Designing a minibinder against a RusA family crossover junction endodeoxyribonuclease

Target sequence: MIEFTIPLRPVTKKNHQQIRVNGKTGKRYIAQSEAYREYEQQCELLIPAEYKQRIDRPVNVKAVYYMPQARRVDLTNLNSALHDVLVKAEVLKDDSSLSPRIVVGTDGSRVEVDRDNPRTEVEITEAGE

Starting binder sequence: QKKKPPKLTKEQFEKLMAKGPEGYKAISRYNSLYLAALDDDDDDDDDYDNVDDYNKQSSQLIKELKKLLQ

All structures and binding changes described here are computed predictions, not measurements.

1. Problem: True or false: aspartate in place of Leu35, in the binder's second helix, is predicted to favor binding. Solution: False; it is predicted to disfavor binding. Leu35 rests against target Arg9 and Ala35, and a short, charged side chain probably replaces that nonpolar surface poorly. The variant cannot be placed on the target reliably, so its contacts are unknown. The starting design remains the running best.

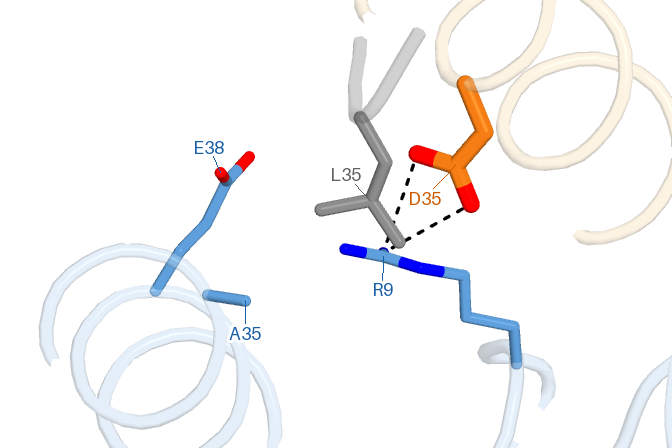
Aspartate in place of Leu35 with target Arg9, Ala35 and Glu38; close-ups show the old side chain in gray, the new in orange and target residues in blue. These views use one predicted model apiece and draw its polar contacts as dashes; a bond that most other predictions lack is treated as absent in the text.

2. Problem: What does leucine in place of Asp47, in a binder loop, do to the modelled strength of the complex? Solution: It strengthens it greatly in the prediction, and this variant becomes the running best. Asp47 has no lasting partner, while leucine grazes target Arg115, and binder Asp43 now lies against target Arg9. These contacts hardly explain so large a gain; removing one charge may help this very acidic loop settle.

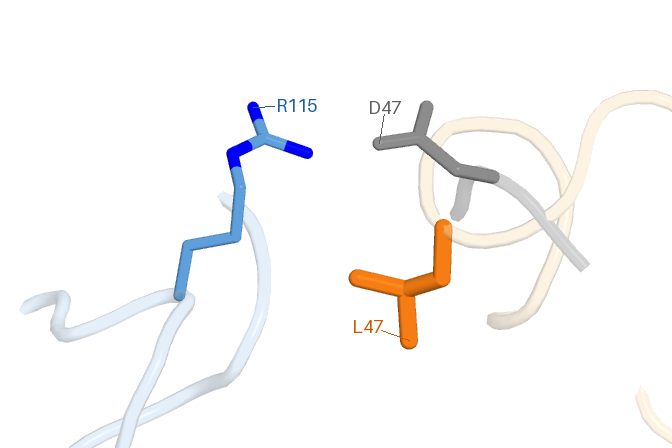
Leucine in place of Asp47, with target Arg115.

3. Problem: With serine in place of Asn31 in the second helix and arginine in place of Lys56 in the third, would you expect a stronger or weaker binder? Solution: Stronger, by prediction, and both swaps are carried forward. Serine keeps asparagine's contact with target Leu8 and its hydrogen bond to the Arg9 backbone, but drops the bond to Gln42. Binder position 56 has no stable contact either way. A better fit for the smaller serine is plausible, though neither swap is tested alone.

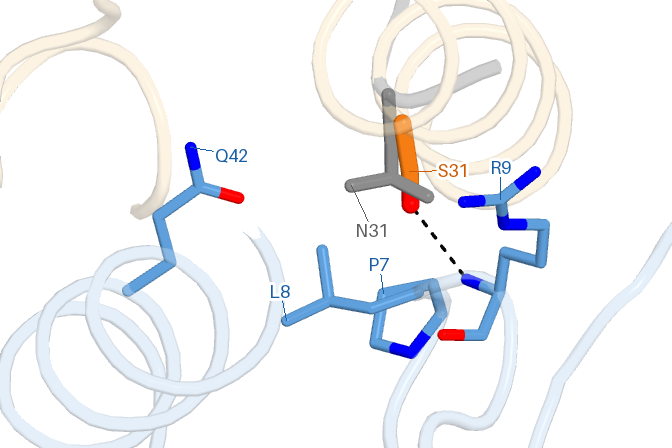
Serine in place of Asn31, with target Pro7, Leu8, Arg9 and Gln42.

4. Problem: How do glutamine in place of Ser28 and tyrosine in place of Leu38, both in the second helix, affect the binder's recognition of the target? Solution: Predicted recognition suffers badly, so the running best stands. Glutamine retains the hydrogen bond to the target's Pro118 backbone and adds one to Asn117, but the backbone-to-backbone bond with Pro7 is lost. Tyrosine meets target Glu34, Ala35 and Glu38, as leucine does. Extra bulk at either position could be responsible.

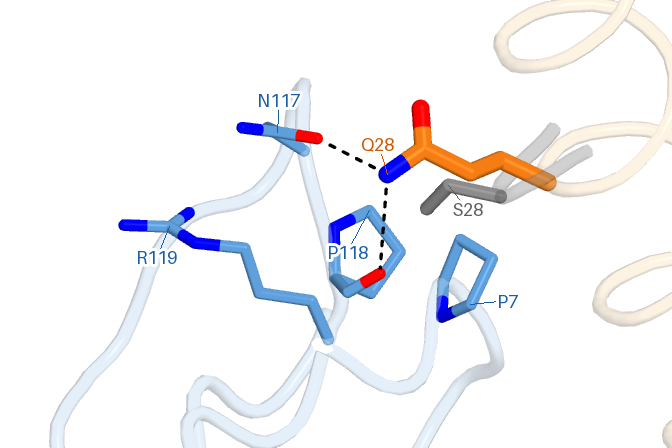
Glutamine in place of Ser28, with target Pro7, Asn117, Pro118 and Arg119.

5. Problem: Do phenylalanine in place of Tyr24 and isoleucine in place of Leu38, both in the second helix, render the binder less effective? Solution: No, it is predicted to be more effective, and both swaps join the running best. Phenylalanine covers target Thr5 and Pro7 without needing tyrosine's hydroxyl. Isoleucine stays against target Glu34 and Glu38 but leaves Ala35, while binder Leu47 gains contact with target Pro68. The nonpolar surfaces may fit more closely, but the credit cannot be divided between the swaps.

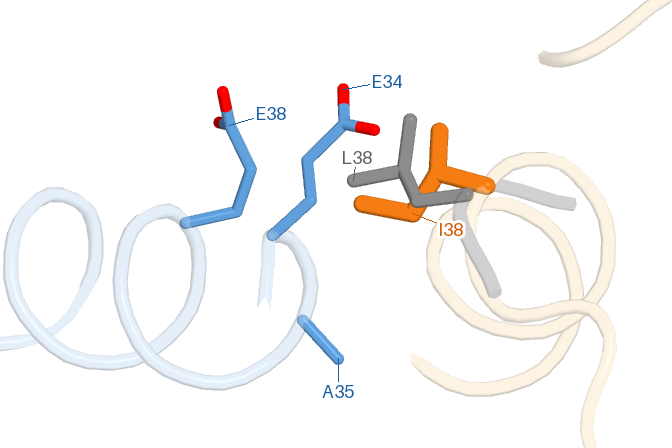
Isoleucine in place of Leu38, with target Glu34, Ala35 and Glu38.

6. Problem: What verdict would you give asparagine in place of the binder's Ser28? Solution: Unfavorable; predicted binding falls sharply, and serine stays. Asparagine hydrogen-bonds to the backbones of target Pro7 and Pro118, but lacks serine's backbone-to-backbone bond with Pro7 and its contact with Asn117. Binder Met17 also parts from target Pro48, and binder Phe24 from target Thr5. This lone swap suggests that even a modestly larger side chain keeps the helix from seating closely.

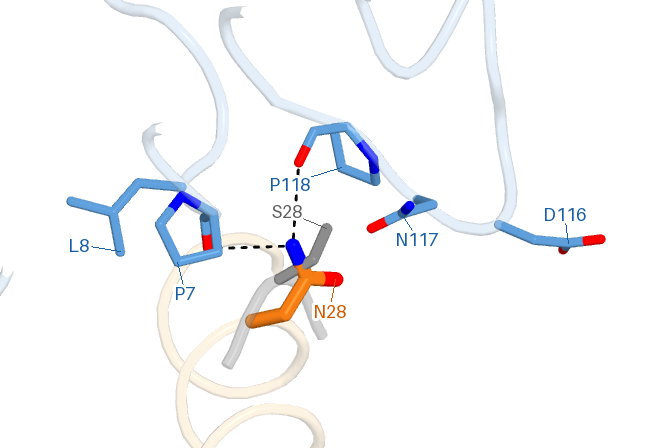
Asparagine in place of Ser28, with target Pro7, Leu8, Asp116, Asn117 and Pro118.

7. Problem: True or false: relative to the running best, asparagine in place of Ser28 with glutamate in place of Asp43, in the binder's acidic loop, would favor binding. Solution: False; the pair is predicted to disfavor it strongly and is dropped. Position 28 again loses its main-chain bond with target Pro7. Asp43 has a salt bridge to target Lys14 and a backbone hydrogen bond to target Gln69, whereas glutamate here holds neither. The asparagine swap could account for the loss by itself.

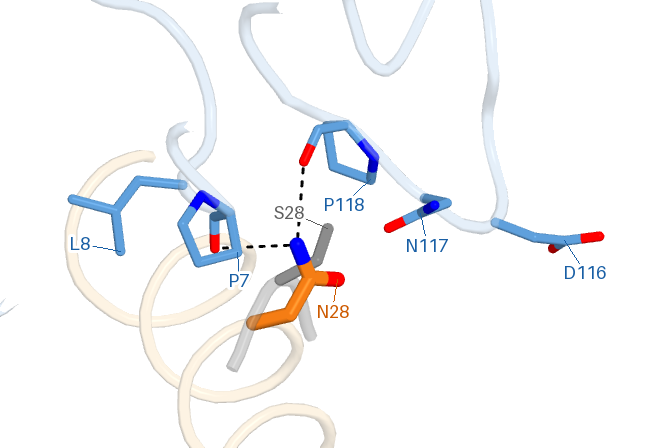
Asparagine in place of Ser28, shown beside target Pro7, Leu8, Asp116, Asn117 and Pro118.

8. Problem: What do asparagine in place of Ser28 and threonine in place of Ser32, a turn apart on the binder's second helix, do to the strength of the complex? Solution: They weaken the modelled complex greatly, and neither is kept. Threonine, like serine, only brushes target Arg9 and Pro118. Asparagine repeats its earlier bonding pattern, and binder Phe24 again leaves target Thr5. An extra methyl group nearby apparently cannot make up for the disturbance at position 28.

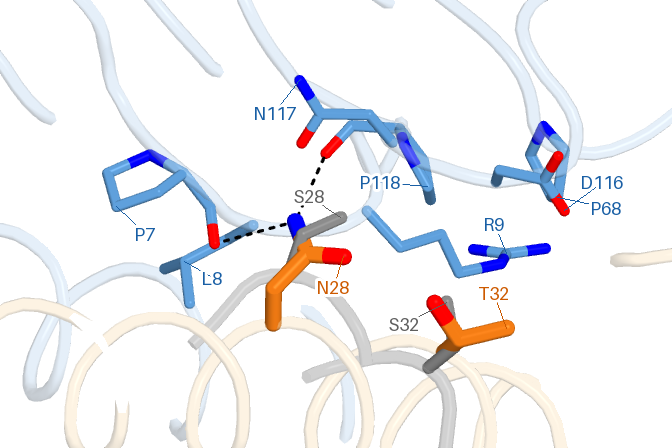
Asparagine in place of Ser28 and threonine in place of Ser32, with target Pro7, Leu8, Arg9, Pro68, Asp116, Asn117 and Pro118.

9. Problem: With glutamate in place of both Asp43 and Asp46 in the acidic loop, would you call the binder stronger or weaker? Solution: Neither; predicted binding is comparable, and the running best is unchanged. Position 43 trades its salt bridge with target Lys14 for one with Arg71. Position 46 keeps its bridge to target Arg71 and adds contact with Gln69, while binder Asp41 loses its bridge to target Lys14. With its charge preserved, the loop seems able to change partners at little cost.

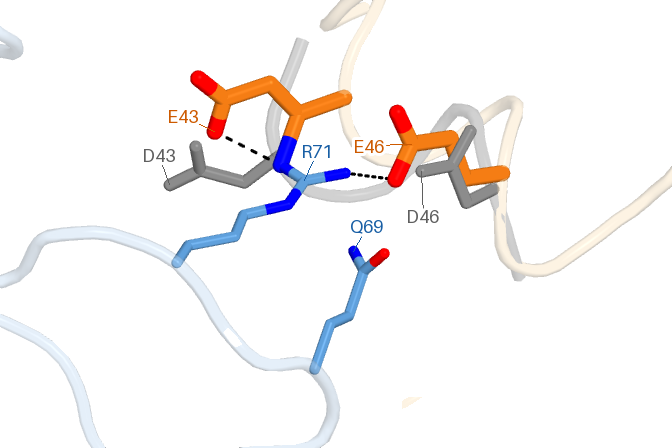
Glutamate in place of Asp43 and Asp46, with target Gln69 and Arg71 and the old binder overlaid on the new pose.

10. Problem: Can you work out the effect on recognition of glutamate in place of the binder's Asp43 alone? Solution: Predicted recognition looks essentially the same, so aspartate stays. The backbone hydrogen bond to target Gln69 survives, and the salt bridge again moves from target Lys14 to Arg71, apparently an even trade. This supports asparagine as the main cause of the loss in variant 7.

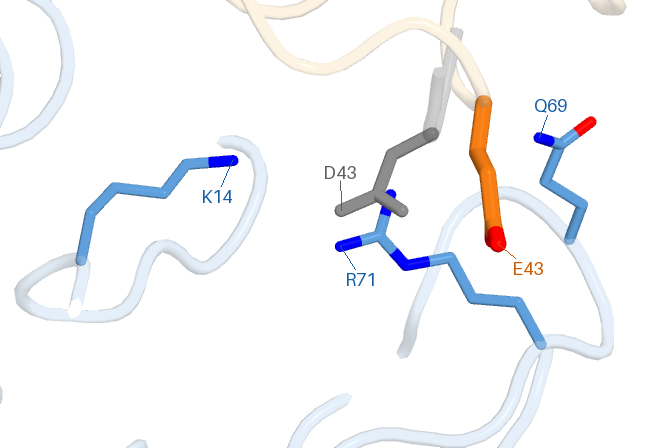
Glutamate in place of Asp43, with target Lys14, Gln69 and Arg71.

11. Problem: Does methionine in place of Leu35, in the second helix, render the binder less effective? Solution: No; it is predicted to be about equally effective, and leucine is retained. Methionine keeps the contacts with target Arg9 and Ala35 and extends to Glu38 and Tyr39, without evident benefit. Set beside the aspartate of variant 1, this suggests that nonpolar character matters here more than extra reach.

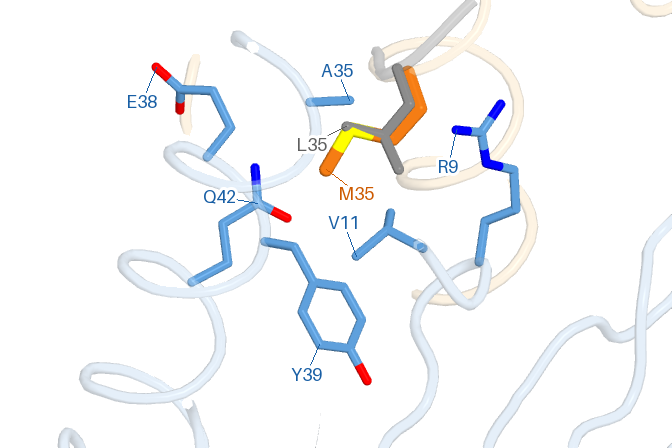
Methionine in place of Leu35, with target Arg9, Val11, Ala35, Glu38, Tyr39 and Gln42.

12. Problem: What verdict would you give glutamate in place of both Asp44, in the binder's acidic loop, and Asp52, in its third helix? Solution: Neutral; predicted binding is flat, and neither swap is adopted. Glu44 preserves the salt bridge to target Arg9 and also leans against that residue, though binder Asp41 loses its bridge to target Lys14. Position 52 finds no regular partner in either form. Once more, the loop appears to tolerate a longer acid.

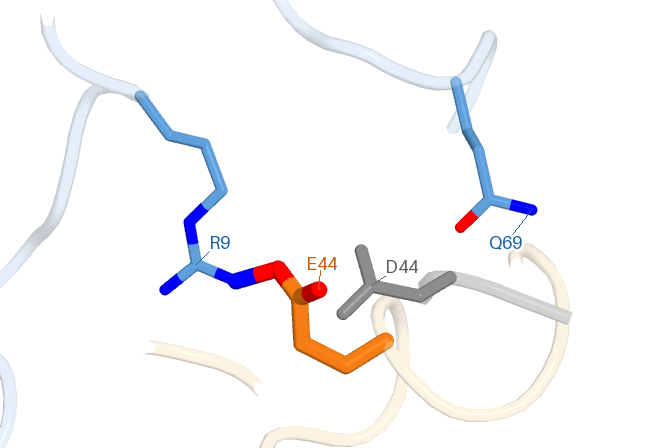
Glutamate in place of Asp44, with target Arg9 and Gln69.

13. Problem: True or false: histidine in place of Lys25, in the binder's second helix, would favor binding. Solution: False; it is predicted to disfavor binding heavily, and lysine stays. Lysine lies against target Asp116, whereas histidine hydrogen-bonds to that residue's backbone and touches Asn117. The binder also loses its Met17 contact with target Pro48 and its Phe24 contact with target Thr5. A flexible, positive side chain may suit this acidic neighbor better than a mostly neutral ring.

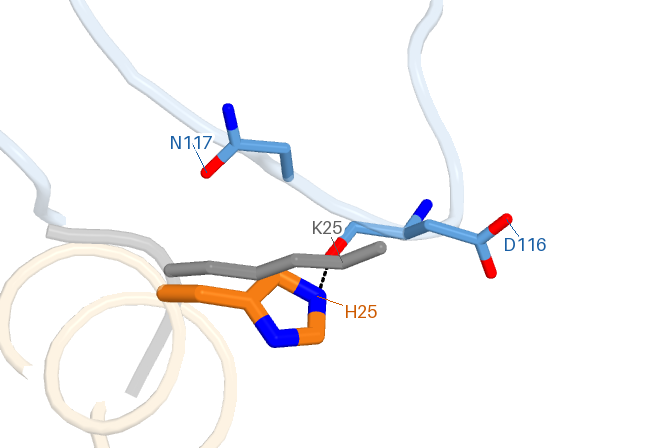
Histidine in place of Lys25, with target Asp116 and Asn117.

14. Problem: What do asparagine in place of the binder's Ser28 and glutamate in place of its Asp44 do to the strength of the complex? Solution: They are predicted to weaken it severely, and both are set aside. The binder shifts on the target, position 28 loses its main-chain bond with target Pro7, and position 44 loses its salt bridge to target Arg9. Since Glu44 is tolerated in variant 12, asparagine is the likelier cause.

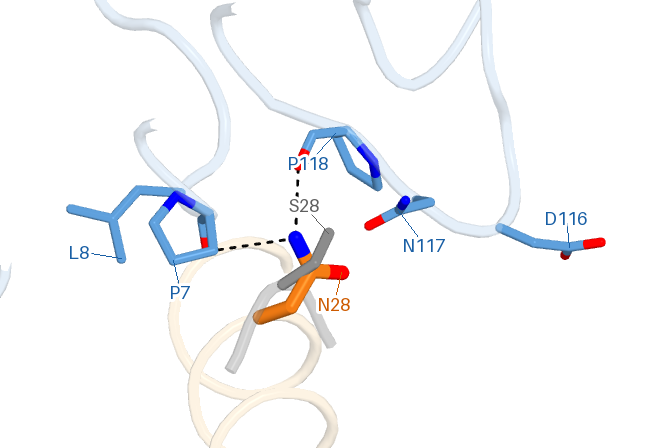
Asparagine in place of Ser28, drawn with target Pro7, Leu8, Asp116, Asn117 and Pro118.

15. Problem: With arginine in place of Lys25 and aspartate in place of Ser32, both in the second helix, would the binder be stronger or weaker? Solution: Much weaker, by prediction, so the running best stands. The binder sits differently, arginine fails to keep lysine's contact with target Asp116, and aspartate skims target Arg9 but no longer Pro118. Positive charge alone may not suffice at position 25, although the new acid at position 32 could equally be to blame.

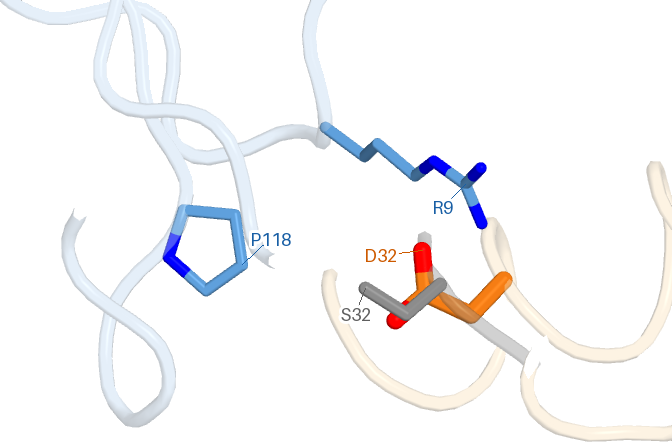
Aspartate in place of Ser32, with target Arg9 and Pro118.

16. Problem: How well does the binder recognize the target with isoleucine in place of Ser31 and arginine in place of Ile38, both in its second helix? Solution: Modelled recognition suffers greatly, and the variant is discarded. Isoleucine has no hydroxyl, and position 31 loses its hydrogen bond to the target's Arg9 backbone and its contact with Leu8, resting instead on Arg9 and Tyr39. Arginine abandons target Glu34 and Glu38 and just reaches Gln17. The whole binder moves, breaking the salt bridge from its Lys7 to target Glu38. Either larger side chain could be displacing it.

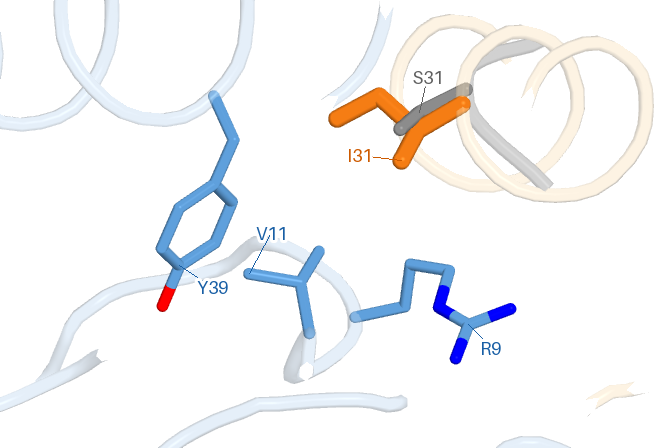
Isoleucine in place of Ser31, with target Arg9, Val11 and Tyr39 and the old binder overlaid on the new pose.

17. Problem: Do leucine in place of Met17, in the first helix, and asparagine in place of Asp44, in the acidic loop, render the binder less effective? Solution: Yes, far less effective in the prediction, and neither is kept. Methionine spans target Leu46 and Pro48, but the shorter leucine reaches only Leu46. Neutral asparagine reduces the salt bridge with target Arg9 to a hydrogen bond. Lost reach and lost charge are both plausible causes, and this variant cannot separate them.

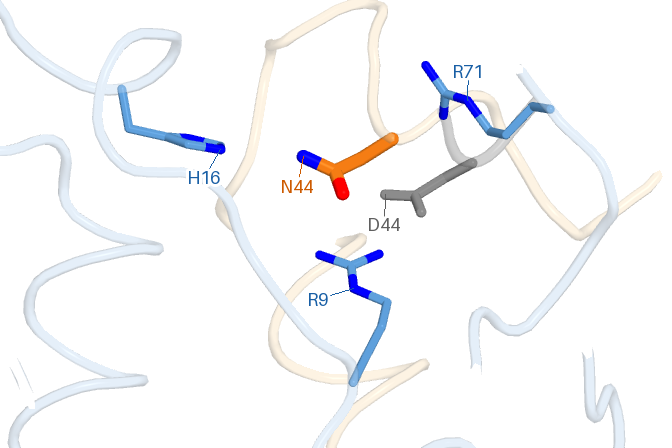
Asparagine in place of Asp44, with target Arg9, His16 and Arg71.

The best design overall is variant 5, predicted to bind far better than the start and modelled with a confident interface. It carries phenylalanine in place of Tyr24, serine in place of Asn31, isoleucine in place of Leu38, leucine in place of Asp47 and arginine in place of Lys56.

Final binder sequence: QKKKPPKLTKEQFEKLMAKGPEGFKAISRYSSLYLAAIDDDDDDDDLYDNVDDYNRQSSQLIKELKKLLQ

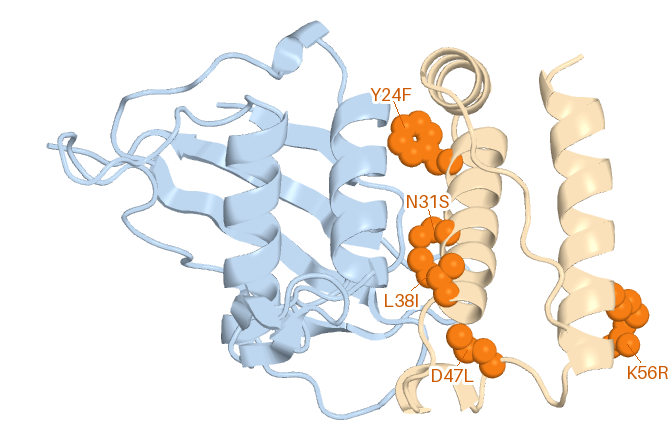
The final complex, with the target in pale blue, the binder in pale orange and side chains that differ from the start as orange spheres.

Against this target, the predictions favor a second helix with small polar residues, Ser28 and Ser31, bonding to the target backbone at Pro7, Arg9 and Pro118. Around them they favor nonpolar side chains: binder Phe24 and Ile27 on target Pro7, leucine or methionine at position 35 on target Arg9 and Ala35, and binder Ile38 on target Glu34 and Glu38. From the first helix, Phe13 and Met17 cover the target's Leu45, Leu46 and Pro48; Met17's contact with Pro48 disappears in nearly every large predicted loss.

In the binder's loop, the predictions favor acids facing target Arg9, Lys14 and Arg71, with aspartate or glutamate acceptable at positions 43, 44 and 46, but leucine over aspartate at 47. They argue directly against asparagine at 28, histidine in place of Lys25 and aspartate at 35. On the less certain evidence of paired swaps, they also discourage added bulk at 28, 31 and 38, arginine at 25, aspartate at 32, a shorter side chain at 17 and loss of the charge at 44.